The target was the molybdopterin synthase sulfur carrier subunit from Actinomycetes.

Target sequence: MAEVTVRYWAGAREAAGVDEERLAADTVVEVLQALAARGGRLAEVLGRSSVLVDGRVVRDDATDLRLADGQTVEVLPPFAGG

Starting binder sequence: QGYTREDKERLIKIMVNYVKKLLRKEGIEPREASEERIEEILAQIMGDFKEFGSPVERDFVRELVKKFLKE

The predicted pose of the binder on its target:
């Protein structure tokens, strides 16, 4: 398993209650499943958010992407404000 | 909806760095890249987001990324 940082932006930060946290996971989908399992607003925001790994958007059909130690998984909800 | 000025600046930096990485993998120095190639890469990146703001916000981000690539 890789040690990764999950960083939350905007409404995802508010839903998670922290700016970032460390997780151990093998793939992006494992991170997303762990976060969704917490339920509540975080799960709702996560479902609408784009997920970035090292600046690359990981599409919903490619979340089996493997993670490496020190990578950052960024949770970006839709941009607001027109 | 919660995106601060600092968040937006961070997103621009992330996108600039990723565009530079992709250009360099092609053997293209970012400052020398054609506008056409930069626009192609940006369109691809922005298209992968679930929602990436309004057309105005997308144009703003695009122009900033292009500006910082030439610096």
């Amino acid at each position: 398993m890789a040690e990764v940082t999950v960083r939350y932006w905007a409404g995802a930060r508010e839903a998670a209650g922290v700016d970032e946290e460390r997780l151990a996971a093998d793939t992006v989908v494992e991170v997303l499943q762990a976060l969704a399992a917490r339920g509540g607003r975080l799960a709702e925001v996560l479902g609408r958010s784009s997920v970035l790994v090292d600046g690359r958007v990981v599409r919903d059909d490619a979340t089996d992407l493997r993670l490496a130690d020190g990578q950052t998984v960024e949770v970006l909800p839709p941009f607001a404000g027109g | 909806q919660g995106y601060t000025r600092e968040d937006k600046e961070r997103l621009i930096k992330i996108m600039v760095n990723y565009v530079k990485k992709l250009l360099r993998k092609e053997g293209i120095e970012p400052r020398e890249a054609s506008e056409e190639r930069i626009e192609e890469i940006l369109a691809q990146i922005m298209g992968d987001f679930k929602e990436f703001g309004s057309p105005v916000e997308r144009d703003f981000v695009r122009e900033l990324v292009k500006k910082f690539l030439k610096e």

All structures and outcomes described here were computed, and none was measured by experiment.

The first candidate changed the binder's isoleucine 14 to tyrosine, and predicted binding worsened. Ile14, in the first helix, had rested against the target's Trp9 and Gly55. The variant could not be placed reliably on the target, so the larger ring may have been hard to accommodate in this setting. The starting design remained the baseline, the best design so far.

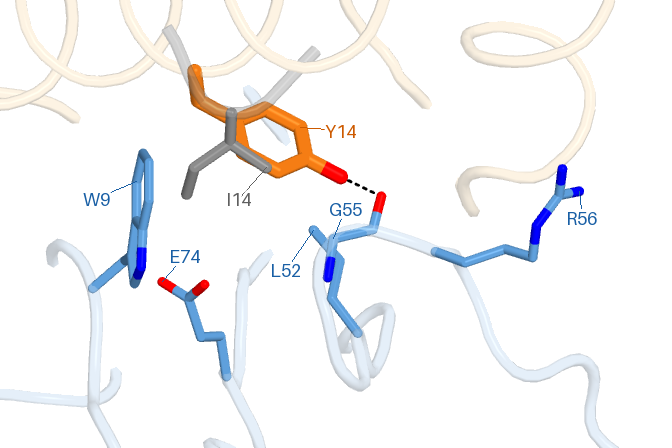
Isoleucine 14 to tyrosine, with the old side chain in gray, the new one in orange, and target residues including Trp9, Gly55 and Glu74 in blue. Each close-up shows one of several predicted models, with close polar atoms joined by dashes; only those that persist from model to model count as bonds in the text.

A candidate changing glutamine 1 to proline was expected to bind about as tightly as the baseline. At the binder's N-terminus, Gln1 had only grazed the target's Ala10, Gly11 and Ala80, whereas proline settled against target Glu14. That new contact brought no clear benefit, and the swap was not kept.

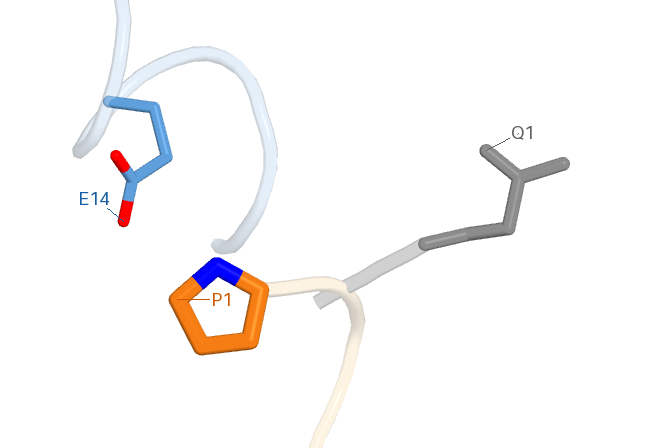
Glutamine 1 to proline beside target Glu14, with the old binder overlaid on the new pose.

With aspartate 7 to leucine, phenylalanine 49 to lysine and phenylalanine 52 to methionine in place, the binder fell far below the baseline in the predictions. Asp7 had lain against target Trp9 and formed a salt bridge with Arg13. In the second helix, Phe49 had covered the target's Ser50, Leu52 and Val57, and Phe52 had met its Phe79. No dependable complex emerged. Losing a charge pair and putting lysine on a largely nonpolar patch were both plausible costs, but they could not be separated.

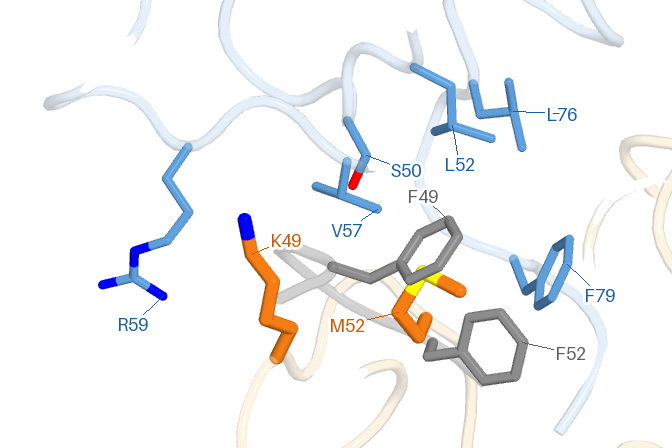
Phenylalanine 49 to lysine and phenylalanine 52 to methionine, overlaid on the earlier pose near target Leu52, Val57 and Phe79.

Changing glutamine 1 to serine improved predicted binding. Like glutamine, serine made only glancing contact, in its case with the target's Ala10 and Phe79, so the contacts did not explain the gain. This candidate became the baseline.

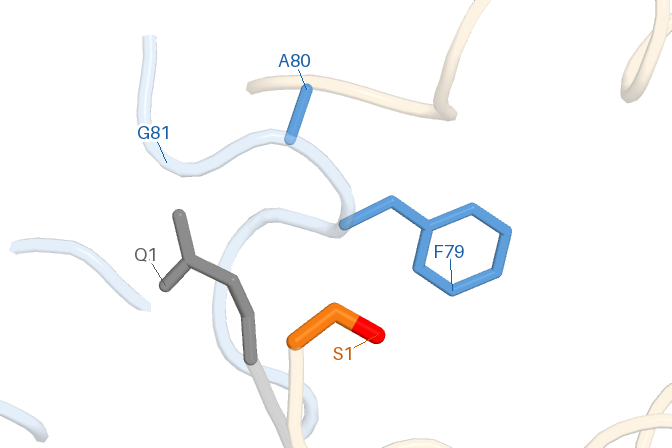
Glutamine 1 to serine near target Phe79, Ala80 and Gly81.

The candidate with tyrosine 3 to isoleucine was expected to bind more weakly than that baseline. From the opening loop, Tyr3 had reached the target's Trp9, Ala10, Pro77 and Phe79 and hydrogen-bonded to the Pro77 backbone. Isoleucine, shorter and without a hydroxyl, kept only Phe79. Binder Phe49 and Phe52 picked up contacts with target Leu76 and Phe79, respectively, but these apparently did not compensate.

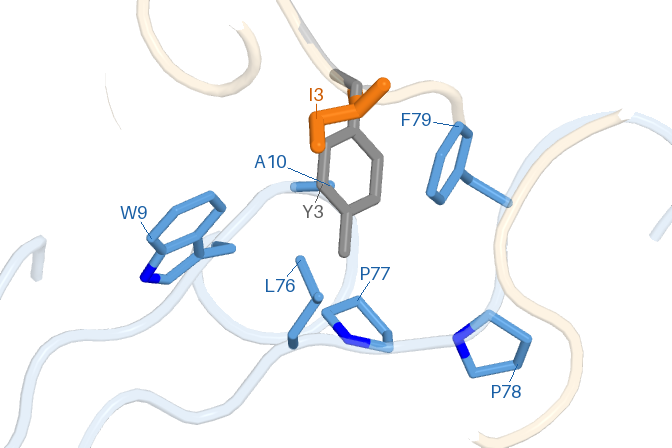
Tyrosine 3 to isoleucine among target Trp9, Ala10, Pro77 and Phe79.

Carrying aspartate 48 to lysine, glutamate 51 to alanine and glutamate 57 to phenylalanine, the next candidate was predicted to underperform the baseline. Lys48 still touched target Val57 but lost aspartate's salt bridge to Arg59. Ala51 traded contact with target Pro78 for a backbone hydrogen bond to Phe79, against which the new Phe57 also settled. Elsewhere, binder Lys21 came close to target Arg56. Poorer charge matching may have outweighed the added contacts, though no single swap could be blamed.

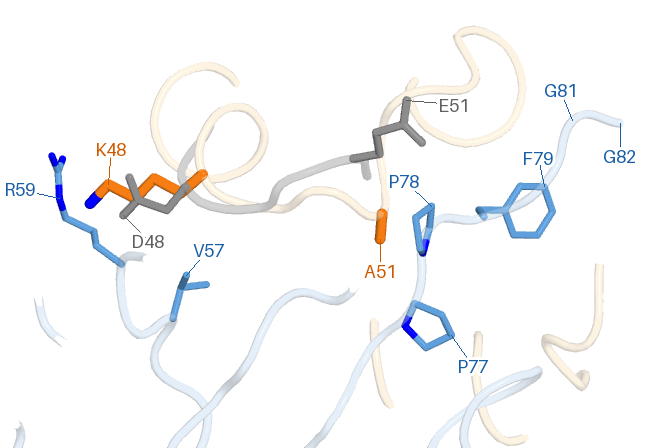
Glutamate 51 to alanine and aspartate 48 to lysine, with target Val57, Arg59, Pro78 and Phe79.

Modelled binding worsened with leucine 11 to isoleucine. Leu11, in the first helix, had touched the target's Trp9 and Phe79, and isoleucine kept both while adding Leu76. However, binder Arg10 lost its packing against target Arg7, as did binder Ile14 against target Trp9. Isoleucine branches closer to the backbone, which may have displaced these neighbors. Leucine stayed.

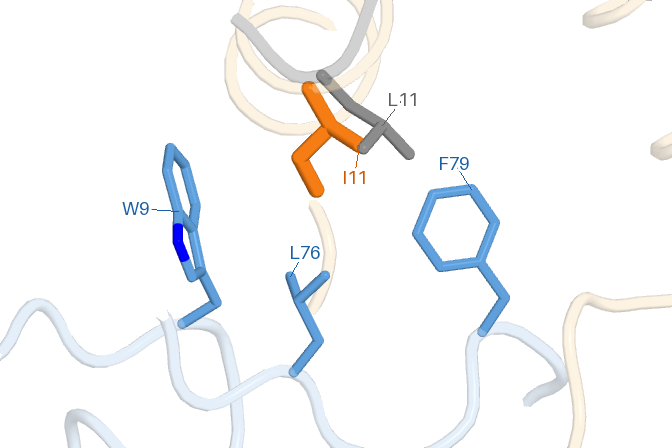
Leucine 11 to isoleucine beside target Trp9, Leu76 and Phe79.

A candidate combining arginine 10 to methionine, phenylalanine 49 to arginine and glutamate 57 to tryptophan was expected to bind far more weakly than the baseline. Arg10 had lain against the target's Arg7 and Trp9, while Glu57 had merely brushed its Phe79. The variant had no trustworthy placement from which to read new contacts. A charge again replaced the Phe49 ring beside target Leu52 and Val57, making that swap a reasonable but unproven suspect.

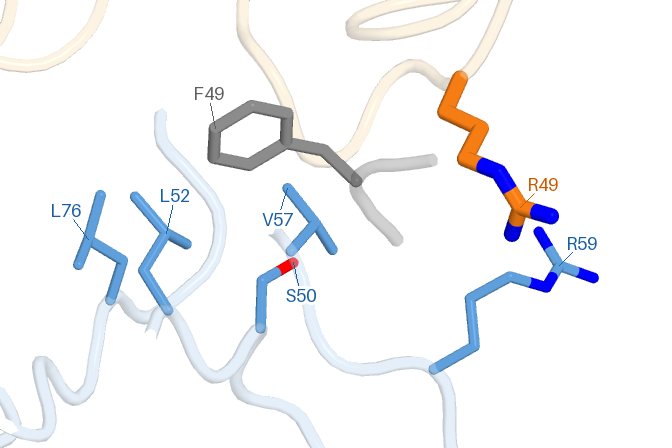
Phenylalanine 49 to arginine, overlaid on the earlier pose near target Ser50, Leu52, Val57 and Arg59.

With arginine 10 to proline, aspartate 48 to proline and glutamate 51 to arginine, the binder was predicted to trail the baseline by a wide margin. The swaps removed side chains that had met the target's Trp9, Arg59 and Pro78, among others, and the resulting arrangement was uncertain. Proline lacks the backbone hydrogen that helices use for hydrogen bonding, so placing one in each of these helices may also have distorted the binder itself.

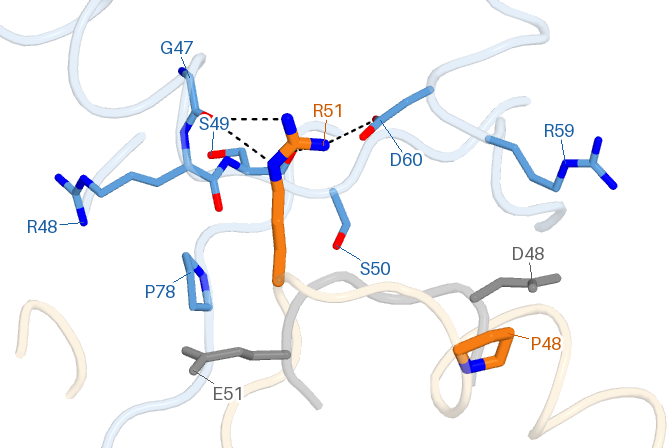
Glutamate 51 to arginine and aspartate 48 to proline, with target Ser50, Arg59, Asp60 and Pro78.

Changing phenylalanine 49 to tryptophan on its own weakened predicted binding. Phenylalanine had spanned the target's Ser50, Leu52 and Val57, but tryptophan reached only Val57. Although still aromatic, the larger side chain seemed to fit this patch less well, and Phe49 was retained.

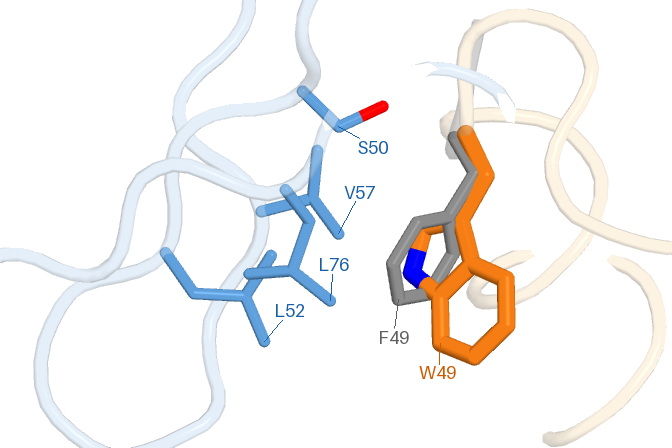
Phenylalanine 49 to tryptophan beside target Ser50, Leu52, Val57 and Leu76.

Glycine 2 to serine, arginine 10 to tyrosine and phenylalanine 49 to serine together gave a candidate expected to bind much more weakly than the baseline. Gly2 had only skimmed the target's Ala10 and Arg13, whereas Arg10 and Phe49 had made firmer contacts. The new side chains could not be located with confidence. Serine was probably too small and polar to stand in for Phe49, though the other swaps may have contributed.

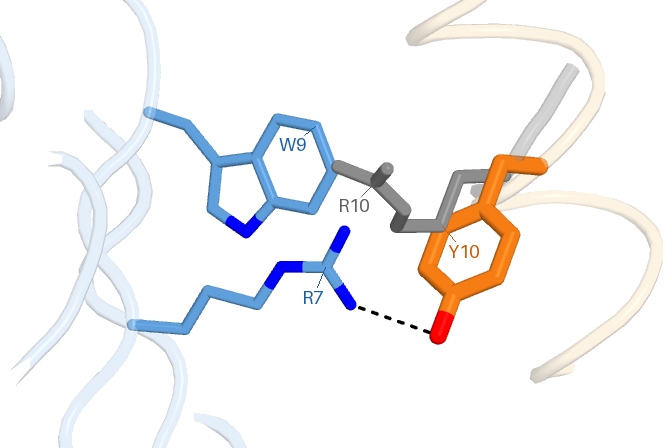
Arginine 10 to tyrosine near target Arg7 and Trp9.

With glutamate 51 to serine in place, the binder outperformed the baseline in the predictions. This second-helix position kept its contact with target Pro78 and gained a backbone-to-backbone hydrogen bond with Phe79. Alanine had allowed the same bond earlier, suggesting that a small side chain let the two backbones approach. Ser51 joined Ser1 in the baseline.

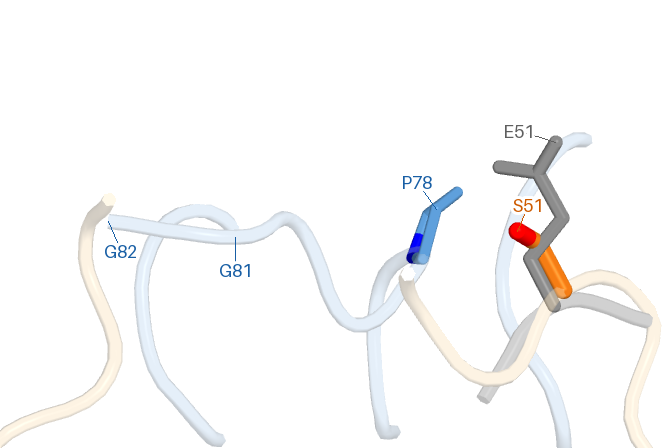
Glutamate 51 to serine near target Pro78, Gly81 and Gly82.

The next candidate combined arginine 10 to glutamine, isoleucine 14 to tyrosine and serine 54 to isoleucine, and predicted binding improved greatly. Gln10 kept the contact with target Trp9 while removing a positive charge near Arg7 and Arg13. Tyr14 also kept Trp9, adding a hydrogen bond to target Arg7 and packing against Glu74. In the loop, Ile54 lightly touched the target's Leu76, Pro77 and Phe79, where serine had made no lasting contact.

The binder also shifted: its Phe52 moved onto the target's Ser50, Leu52 and Val57, while its Phe49 left the first two and its Tyr3 left target Phe79. Because Tyr14 alone had been unfavorable in the starting design, its value probably depended on its surroundings, perhaps on the loss of nearby Arg10. All three swaps were carried forward, with the credit belonging to the set.

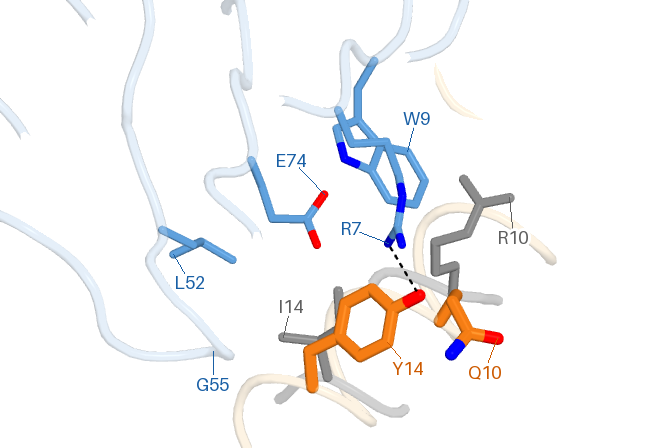
Isoleucine 14 to tyrosine and arginine 10 to glutamine, with target Arg7, Trp9 and Glu74.

A candidate with serine 1 to asparagine, methionine 15 to tyrosine and isoleucine 54 to glutamate was expected to bind far more weakly than this new baseline. All three original residues had touched the target only lightly, with Met15 near its Leu52, Gly55 and Val57. No reliable complex was obtained, so crowding by Tyr15 and an unwelcome charge near target Leu76 and Phe79 remained only possibilities.

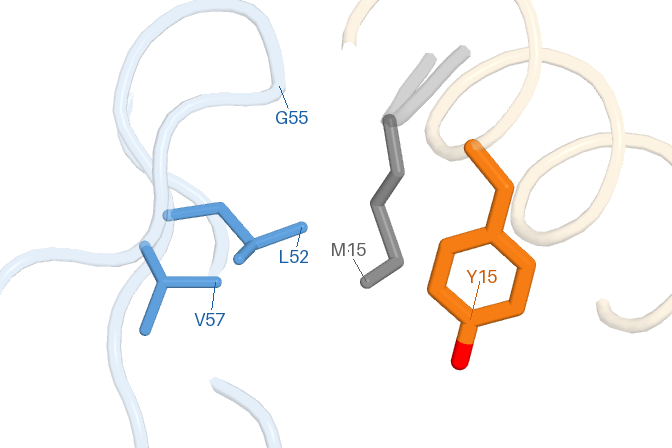
Methionine 15 to tyrosine, overlaid on the earlier pose near target Leu52, Gly55 and Val57.

With leucine 11 to methionine, tyrosine 14 to leucine and isoleucine 54 to tryptophan, the binder was predicted to fall far short of the baseline. Met11 and Leu14 both kept target Trp9, but the former lost Leu76 and the latter lost Arg7 and Glu74. Trp54 leaned on target Phe79. The binder shifted, and its Phe49 replaced Phe52 on the target's Ser50 and Leu52. Together, the swaps seemed to undo the baseline's arrangement.

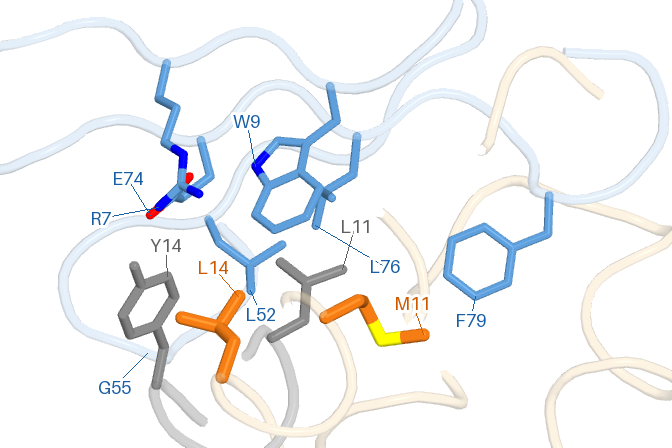
Tyrosine 14 to leucine and leucine 11 to methionine, with target Arg7, Trp9, Glu74 and Leu76.

Predicted binding held about level with serine 51 to asparagine. Either residue only brushed target Ser50, suggesting that this position mattered little in the baseline's shifted pose. Binder Tyr14 gained packing against target Arg7 without a clear benefit, and Ser51 stayed.

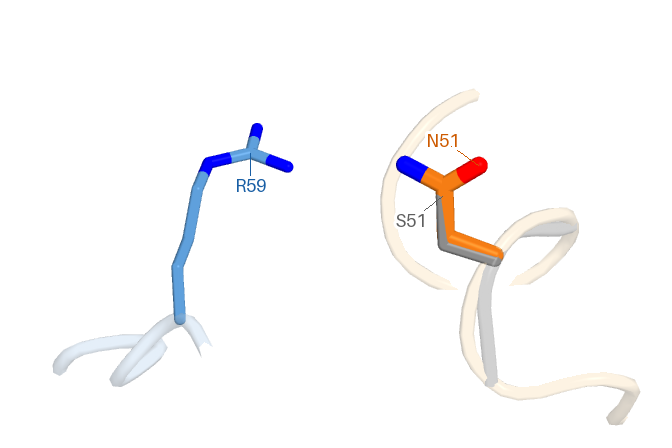
Serine 51 to asparagine, shown with target Arg59.

A candidate with tyrosine 14 to isoleucine, tyrosine 18 to arginine and isoleucine 45 to valine was expected to bind much more weakly than the baseline. Ile14 kept target Trp9 but lost Glu74 and the hydrogen bond to Arg7. Arg18 lay against the target's Gly55 and Arg56 as tyrosine had, but now set two positive charges side by side. Neither residue at position 45 made steady contact with the target, and binder Phe52 lost target Leu52 and Leu76. Lost contacts and charge repulsion probably both contributed.

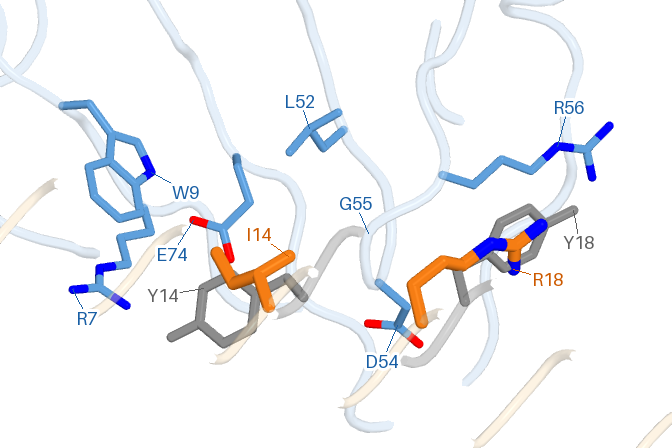
Tyrosine 14 to isoleucine and tyrosine 18 to arginine, with target Arg7, Trp9, Arg56 and Glu74.

The best design overall therefore carried glutamine 1 to serine, arginine 10 to glutamine, isoleucine 14 to tyrosine, glutamate 51 to serine and serine 54 to isoleucine. It was predicted to bind far better than the starting design, and its interface was modelled with confidence.

Final binder sequence: SGYTREDKEQLIKYMVNYVKKLLRKEGIEPREASEERIEEILAQIMGDFKSFGIPVERDFVRELVKKFLKE

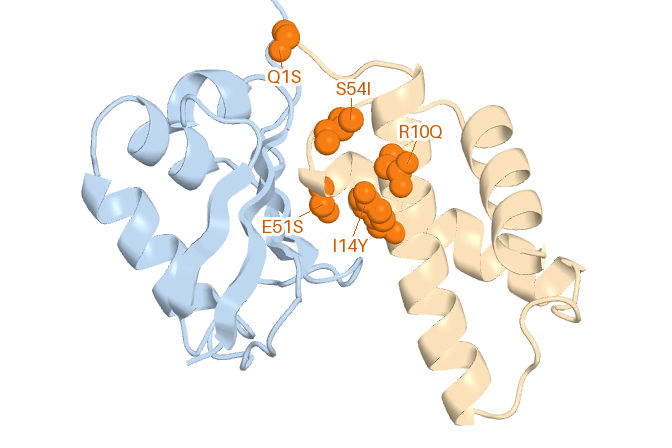
The whole final complex, with the target in pale blue, the binder in pale orange and the side chains that differ from the start as orange spheres.

For this target, the predictions favored a binder that surrounded target Trp9, here with Tyr3, Asp7, Gln10, Leu11 and Tyr14. Position 3 suited a tyrosine able to hydrogen-bond to the target's Pro77 backbone, position 7 supplied an acid for target Arg13, and position 11 preferred leucine to isoleucine. Neutral glutamine at 10, tyrosine at 14 reaching target Arg7 and Glu74, and nonpolar isoleucine at 54 were favored as a group.

They also favored a phenylalanine on the target's Ser50, Leu52 and Val57, supplied first by binder Phe49 and finally by Phe52. Around these sites, binder Tyr18 covered target Gly55 and Arg56, binder Asp48 met target Val57, and the binder's loop held target Phe79 through a backbone hydrogen bond from Gly53 and packing by Pro55. Tryptophan at position 49 was disfavored on its own. The other warnings came only from combined swaps and were less certain: avoid positive charges beside the target's arginines, charged or small polar residues on its nonpolar patch, and prolines within the binder's helices.